# Tuning an antibody Fv against an archaeal ArsR regulator

The target was an archaeal transcriptional regulator of the ArsR family. Its site was mostly helical, with a short loop, and mixed charged and polar side chains with small hydrophobic patches.

Target sequence: MSENMCGSETFDGIPEVPDEVGGMVERAGGIDKIVRGLPSEDVLTEKCQIFAALSSSVRLRIMYILAGADLCPSAIKVLTGMSESRISYHLDILEGAGLVKHGPWRRWRIYSLTEEGRAFMYASERSDANAI

Starting Fv: VH: DVQLQESGPSLVKPSQTLSLTCSVTGDSISKGLWSWIRKFPGNRLEYMGYVDDDGETEYNPSLKSRISITRDTSKNQYYLDLNSVTTEDTATYYCANLSKNYWGQGTLVTVSA VL: DIVLTQSPATLSVTPGNSVSLSCRASQSVYNFLHWYQQKSHESPRLLIKYVNKLLSGIPSRFSGSGSGTDFTLSINSVETEDFGMYFCQQILTDNPTFGGGTKLEIK

A model of the two together, with the target as the first chain:
Amino acid sequence: MSENMCGSETFDGIPEVPDEVGGMVERAGGIDKIVRGLPSEDVLTEKCQIFAALSSSVRLRIMYILAGADLCPSAIKVLTGMSESRISYHLDILEGAGLVKHGPWRRWRIYSLTEEGRAFMYASERSDANAI
Amino acid sequence: DVQLQESGPSLVKPSQTLSLTCSVTGDSISKGLWSWIRKFPGNRLEYMGYVDDDGETEYNPSLKSRISITRDTSKNQYYLDLNSVTTEDTATYYCANLSKNYWGQGTLVTVSA
Amino acid sequence: DIVLTQSPATLSVTPGNSVSLSCRASQSVYNFLHWYQQKSHESPRLLIKYVNKLLSGIPSRFSGSGSGTDFTLSINSVETEDFGMYFCQQILTDNPTFGGGTKLEIK
Repeated sequence: MSENMCGSETFDGIPEVPDEVGGMVERAGGIDKIVRGLPSEDVLTEKCQIFAALSSSVRLRIMYILAGADLCPSAIKVLTGMSESRISYHLDILEGAGLVKHGPWRRWRIYSLTEEGRAFMYASERSDANAI
Repeated sequence: DVQLQESGPSLVKPSQTLSLTCSVTGDSISKGLWSWIRKFPGNRLEYMGYVDDDGETEYNPSLKSRISITRDTSKNQYYLDLNSVTTEDTATYYCANLSKNYWGQGTLVTVSA
Repeated sequence: DIVLTQSPATLSVTPGNSVSLSCRASQSVYNFLHWYQQKSHESPRLLIKYVNKLLSGIPSRFSGSGSGTDFTLSINSVETEDFGMYFCQQILTDNPTFGGGTKLEIK
């Protein structure tokens, strides 16, 4: 009995799914509407670049530090204990991914999170709170 | 103008240590990531590692057991020591600071009995 | 290690024509790819960072494109000063590997 409902039936090139799943697809407006709502390949690629830039504990630490304050590389050196040149290397990667930016402030170059960087940190902080 | 110049022997025997010096003028090595890169016959480039502001190093894992990169800020020089060389270490060796796009002229080192 | 395969190994071109140089990665490097030029008897120099960001002073006839595993360096209207070797480099990992190079030579 149960094997006849799920295992052997196909129609219209769409794999057979449980009725509950078919109902969910219909309420979403059909398969075509779901596909049209997907981000473009360019958007997906851009997001993957962001995640690749963030797949480093060092760069994540820099992101958390900059979420707390806008800082120059020498201040980040004090907070991390890393050489200023290693920090600048990682800041370049984060800037290339659109997560940080810099500008002049008096005699210093000050790094800050971009809007994209802040959005990631907001989501990350909510995840941290849920995990604890 | 910033200049990087490699110096050292052009011929080294197998099992010996290859030792090179990079002399830097026009900028201080006290800041930056100061690297060694080599180019094999057939034009393949290999990143070897660097020494940083604090004298700490990062090395290519394939070389980690036999490479040493050091510096002397008073001479504005940094160094490559590559132990236990074989003929496969024959290459043109460059000193470089990749983030500042500084490169030396390169020096050919041949490892031959 | 991530392997970068450049093709063709040698490309012969008449000045004034346009060319494209290919770099293919063994796995995705996203946009973490740089292009270098090395002219005869000179050291390498960086041309393009992060696929398509030209360094200051690099002529606008140079451009880069691609993502993931397939990348292209394009030179529109090649000039005699452009002949030499071209290398791609991935900087995704802590061991930034280079491609085998493409030699651009006069036809």

All structures and binding changes were computed from predicted interfaces, and none was measured. Numbering runs sequentially along each chain. Binder residues carry a VH or VL label, and unlabelled residues belong to the target. Each design was compared with the reference, the best design up to that point, initially the starting Fv.

## 1. VH Leu33

The first design put valine in place of VH Leu33, a CDR-H1 residue resting against Ser85 and Tyr89. This was predicted to impair binding severely, and the model could no longer place the Fv reliably. Valine is shorter and branches near the backbone, so it probably could not fill the same space.

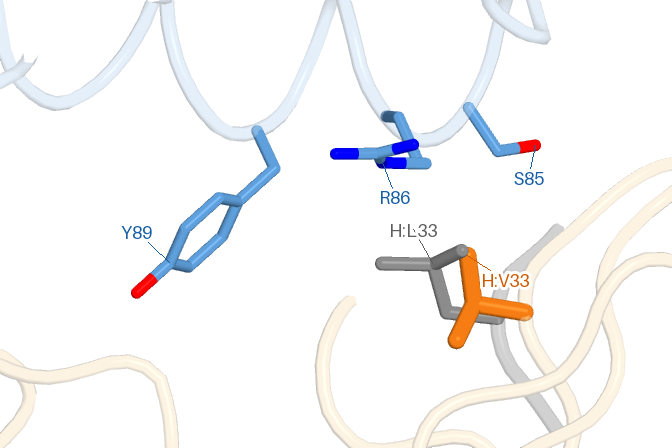
Valine in place of VH Leu33 near Ser85, Arg86 and Tyr89, with the old side chain gray, the new one orange and the target's residues blue. Each close-up shows one of several predicted models, with close polar atoms joined by dashes; the text goes by what most predictions agree on, which may be fewer bonds.

## 2. VH Leu33 and VH Asp54

Serine in place of VH Leu33 came with phenylalanine in place of VH Asp54, which lay against Ser83 and formed a salt bridge from CDR-H2 to Lys77. The design ranked far lower, with no dependable binding mode. Losing either the hydrophobic packing or the charge pair could have been responsible.

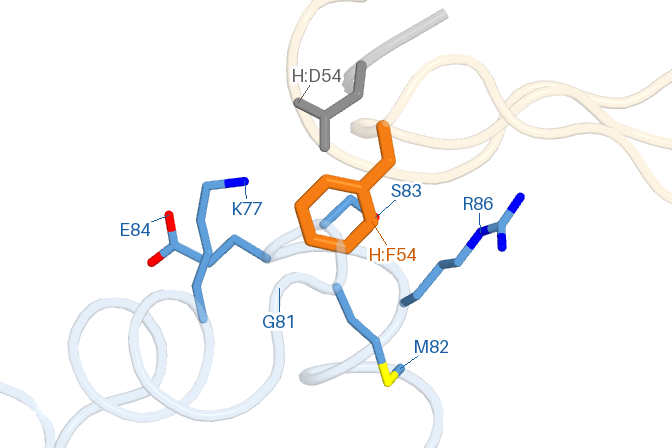
Phenylalanine in place of VH Asp54, overlaid on the earlier design's pose near Lys77, Ser83 and Glu84.

## 3. VH Leu33 and VL Tyr30

This design had arginine in place of VH Leu33 and histidine in place of VL Tyr30, whose CDR-L1 ring covered Cys48, Gln49 and Ala52. By the model, it was much less likely to bind, and its position was uncertain. A positive charge near Arg86 was a plausible problem, although the histidine may also have contributed.

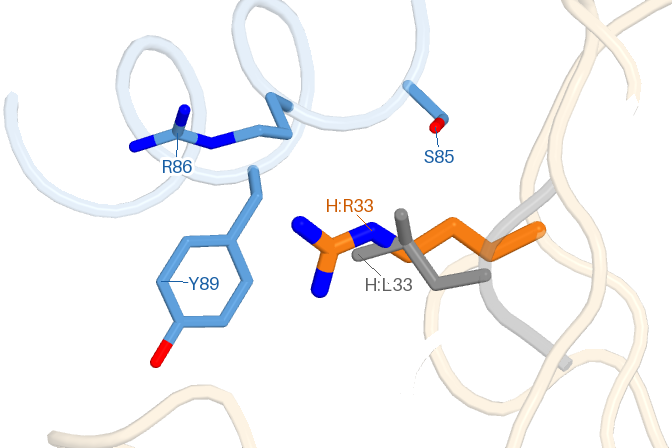
Arginine in place of VH Leu33, beside Ser85, Arg86 and Tyr89.

## 4. VL Leu92

In CDR-L3, phenylalanine went in place of VL Leu92, which only grazed Ala52. The mutation was predicted to improve binding, and this design became the reference.

The ring merely brushed Ala52 and Ser55. Meanwhile, VH Leu33 lost touch with Tyr89, VL Tyr30 left Gln49, and VL Tyr50 lost its hydrogen bond to Asp92. A flat ring may suit this surface, but the contacts did not explain the gain.

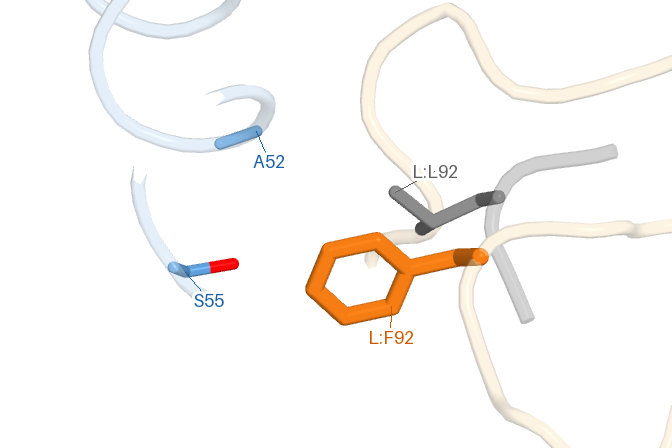
Phenylalanine in place of VL Leu92, near Ala52 and Ser55.

## 5. VL Tyr30 and VL Asp94

Next came asparagine in place of VL Tyr30, still against Cys48 and Ala52, and glutamate in place of VL Asp94, which had no lasting target contact. The design ranked higher, and both mutations entered the reference.

VL Asn30 lay against Gln49 and hydrogen-bonded to its backbone. VL Glu94 nestled against Arg86, Tyr89 and His90, making a salt bridge to the arginine and a hydrogen bond to the histidine. Its extra methylene probably brought the charge within reach, though neither mutation was tested alone. VL Phe92 also settled onto Ala52, while VH Tyr50 gave up its hydrogen bond to Arg86.

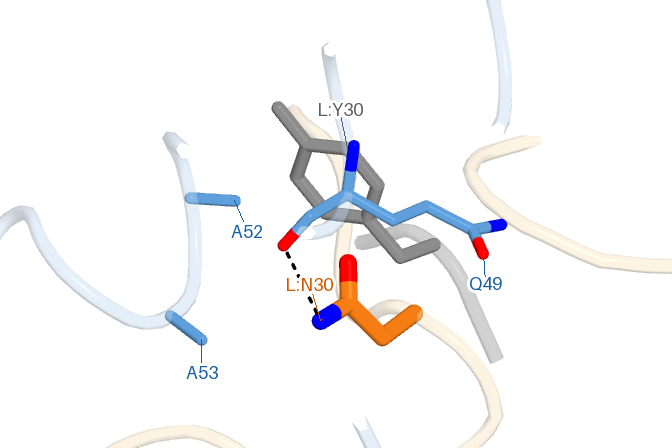
Asparagine in place of VL Tyr30 near Gln49, Ala52 and Ala53, with the old binder overlaid on the new pose.

## 6. VH Gly32 and VL Phe92

Leucine in place of VH Gly32 was paired with tryptophan in place of VL Phe92. The glycine had made a backbone hydrogen bond to Ser85. The phenylalanine had covered Ala52 and Ile93, with its backbone bonded to Tyr89. Together, the mutations were predicted to impair binding greatly, and no convincing complex emerged. Both added bulk, so crowding at either spot was possible.

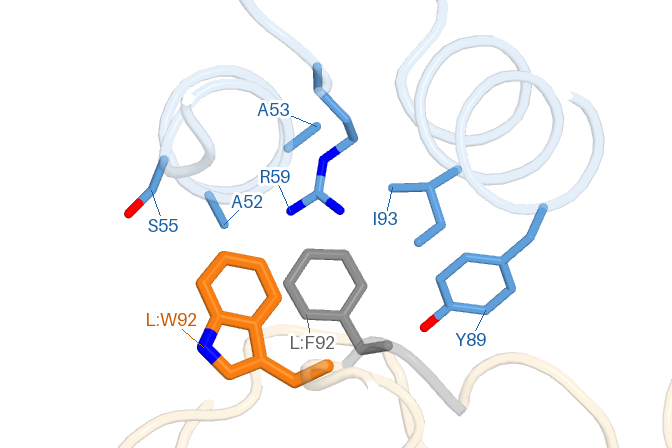
Tryptophan in place of VL Phe92, among Ala52, Ala53, Arg59, Tyr89 and Ile93.

## 7. VH Asp53

Here serine stood in place of VH Asp53. The aspartate had sat against Ser83 and Ser85, hydrogen-bonding to the Ser85 side chain and the backbone of Glu84 and Ser85. This design ranked far lower and lacked a trustworthy pose. A carboxylate is well suited to capping the exposed amides at the start of a helix, and a short, neutral hydroxyl probably could not substitute.

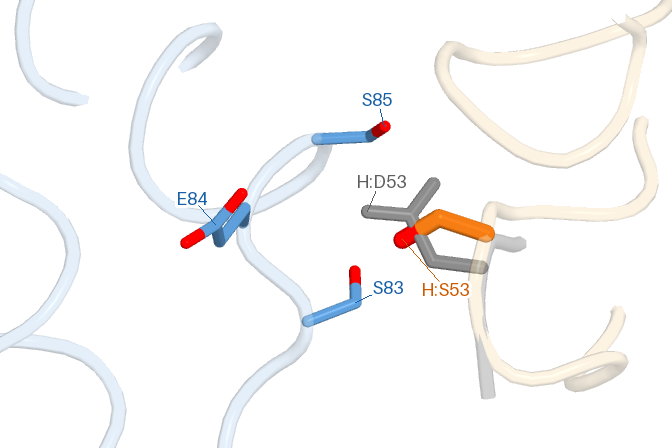
Serine in place of VH Asp53, beside Ser83, Glu84 and Ser85.

## 8. VL Phe92 and VL Thr93

Leucine returned in place of VL Phe92, over Ala52 and Ile93, along with serine in place of VL Thr93, whose backbone bonded to Tyr89. The model rated the result less likely to bind.

Both positions kept their contacts, and VL Leu92 added a backbone hydrogen bond to Arg59, but VL Phe32 slipped off Asp92. Smaller side chains may have filled the interface less well, consistent with design 4.

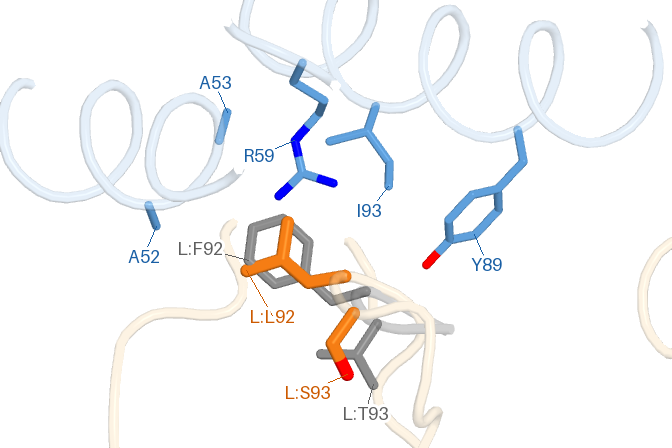
Leucine in place of VL Phe92 and serine in place of VL Thr93, near Ala52, Arg59, Tyr89 and Ile93.

## 9. VH Leu33 and VL Ile91

This pair was methionine in place of VH Leu33, which leaned on Ser85, and valine in place of VL Ile91, whose backbone hydrogen-bonded to Tyr89. It ranked lower.

The methionine still reached Ser85, but the valine only skimmed Tyr89, which gained a bond to the VL Glu94 backbone. VH Asp53 lost part of its hold on Glu84 and Ser85, and VH Glu58 lost its salt bridge to Arg86. Either mutation could have unsettled these contacts.

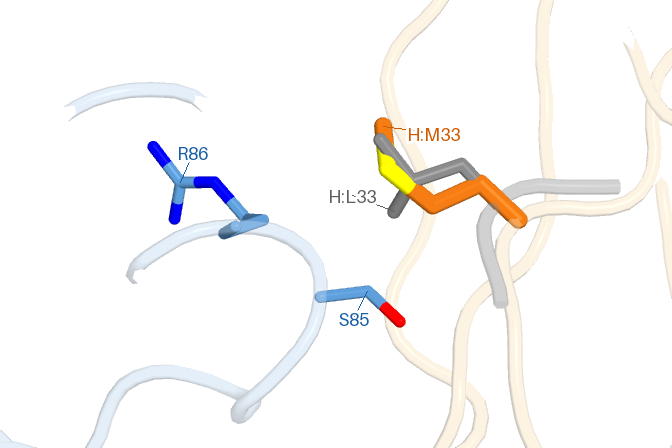
Methionine in place of VH Leu33, next to Ser85 and Arg86.

## 10. VH Asp52 and VL Phe92

Asparagine went in place of both VH Asp52, which touched and hydrogen-bonded to Ser83, and VL Phe92, over Ala52 and Ile93. A large loss of binding was predicted, with no reliable placement. Neutralizing an acid near Arg86 could have hurt, as could setting a polar amide on a hydrophobic patch.

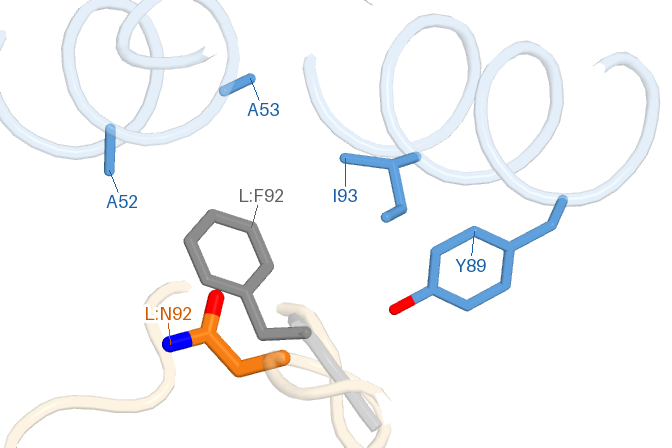
Asparagine in place of VL Phe92, near Ala52, Ala53, Tyr89 and Ile93.

## 11. VL Ser28 and VL Phe92

Threonine in place of VL Ser28, which scarcely met Ala52, accompanied tyrosine in place of VL Phe92 on the Ala52 and Ile93 patch. The design ranked far lower.

The threonine rested on Gln49, while the tyrosine covered Ala52, Ala53 and Ile93 and hydrogen-bonded to the Ala53 backbone. However, VL Asn30 abandoned Gln49 for the Gly96 backbone, and VH Asp53 no longer lay against Ser85. Accommodating the new hydroxyl or the threonine may have shifted the Fv unfavorably.

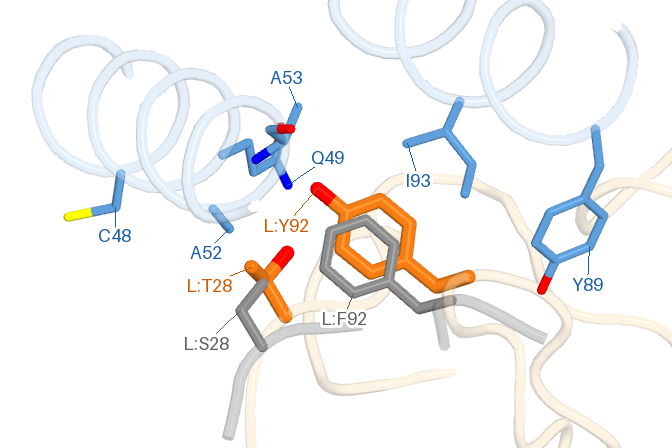
Tyrosine in place of VL Phe92 and threonine in place of VL Ser28, near Gln49, Ala52, Ala53 and Ile93.

## 12. VH Glu58 and VL Ile91

Leucine in place of VH Glu58, a salt-bridge partner of Arg86, was combined with threonine in place of VL Ile91, bonded through its backbone to Tyr89. By the model, this design was more likely to bind, and it became the reference with both mutations.

VH Leu58 made no consistent target contact. VL Thr91 kept the bond to Tyr89, and the VL Glu94 backbone added another. With VL Glu94 already pairing with Arg86, the second glutamate may have been dispensable, but the source of the gain remained unclear.

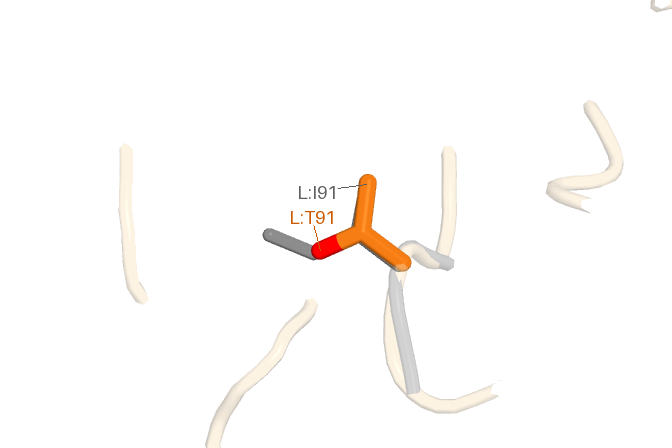
Threonine in place of VL Ile91, with no target residue close enough to be drawn.

## 13. VH Asp54 and VL Phe92

Two mutations reappeared together: phenylalanine in place of VH Asp54, the partner of Lys77, and tyrosine in place of VL Phe92, now spanning Ala52, Ala53 and Ile93. They were predicted to impair binding sharply, leaving the complex poorly defined. The missing salt bridge and the added hydroxyl were both suspects, as each had appeared in an earlier low-ranking pair.

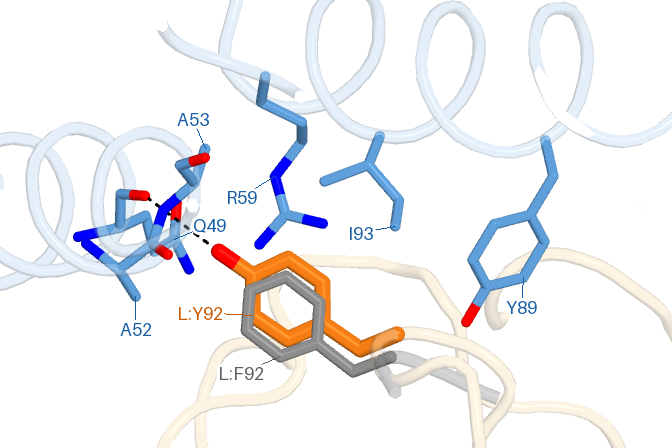
Tyrosine in place of VL Phe92, among Gln49, Ala52, Ala53, Tyr89 and Ile93.

## 14. VL Ser28

This design had asparagine in place of VL Ser28, in glancing contact with Gln49 and Ala52. It ranked about level, so the reference stayed. The asparagine only brushed those residues and Cys48, suggesting it was too peripheral to matter much.

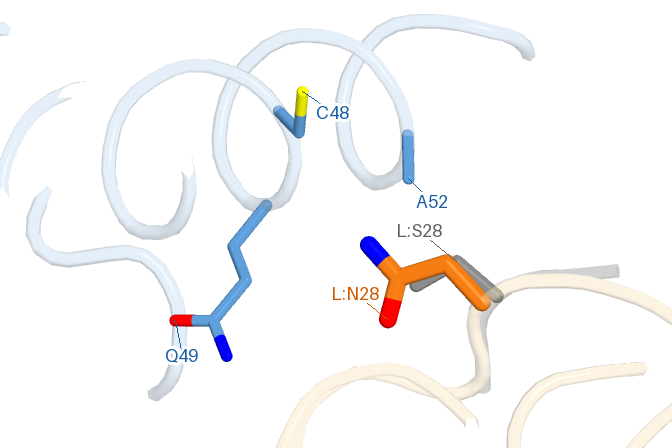
Asparagine in place of VL Ser28, near Cys48, Gln49 and Ala52.

## What the predictions favored

Design 12 was the best overall, ranking far above the start with a confidently predicted interface. Its mutations were VH Leu58 and VL Asn30, Thr91, Phe92 and Glu94.

Final Fv: VH: DVQLQESGPSLVKPSQTLSLTCSVTGDSISKGLWSWIRKFPGNRLEYMGYVDDDGETLYNPSLKSRISITRDTSKNQYYLDLNSVTTEDTATYYCANLSKNYWGQGTLVTVSA VL: DIVLTQSPATLSVTPGNSVSLSCRASQSVNNFLHWYQQKSHESPRLLIKYVNKLLSGIPSRFSGSGSGTDFTLSINSVETEDFGMYFCQQTFTENPTFGGGTKLEIK

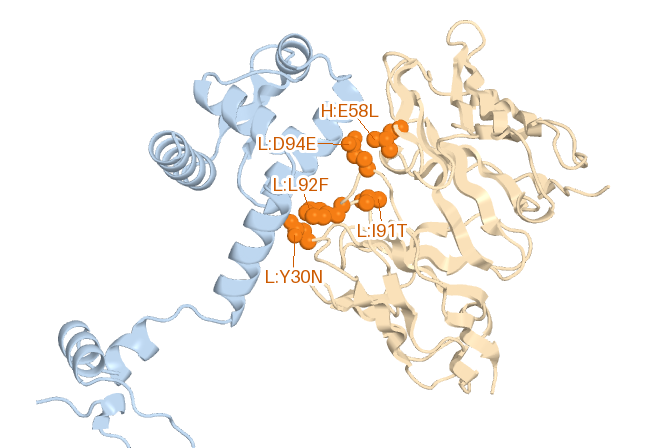
The final complex, with the target pale blue, the binder pale orange and side chains that differ from the start as orange spheres.

On VH, the predictions favored keeping the aspartates around Ser83: VH Asp52, VH Asp54 for Lys77, and most clearly VH Asp53 for the start of the helix. VH Lys31 complemented Glu84, while compact VH Gly32 and hydrophobic VH Leu33 met Ser85.

On VL, they favored phenylalanine at position 92 over Ala52, Ala53 and Ile93, with the CDR-L3 backbone bonded to Tyr89. They also favored, as a pair, an amide at position 30 for Gln49 and a long acid at position 94 for Arg86 and His90.

The clearest changes to avoid were shortening VH Leu33 and trading VH Asp53 for serine. Removing the neighboring acids, enlarging VH Gly32, or making VL Phe92 larger or more polar also looked unfavorable, though that evidence came only from paired mutations.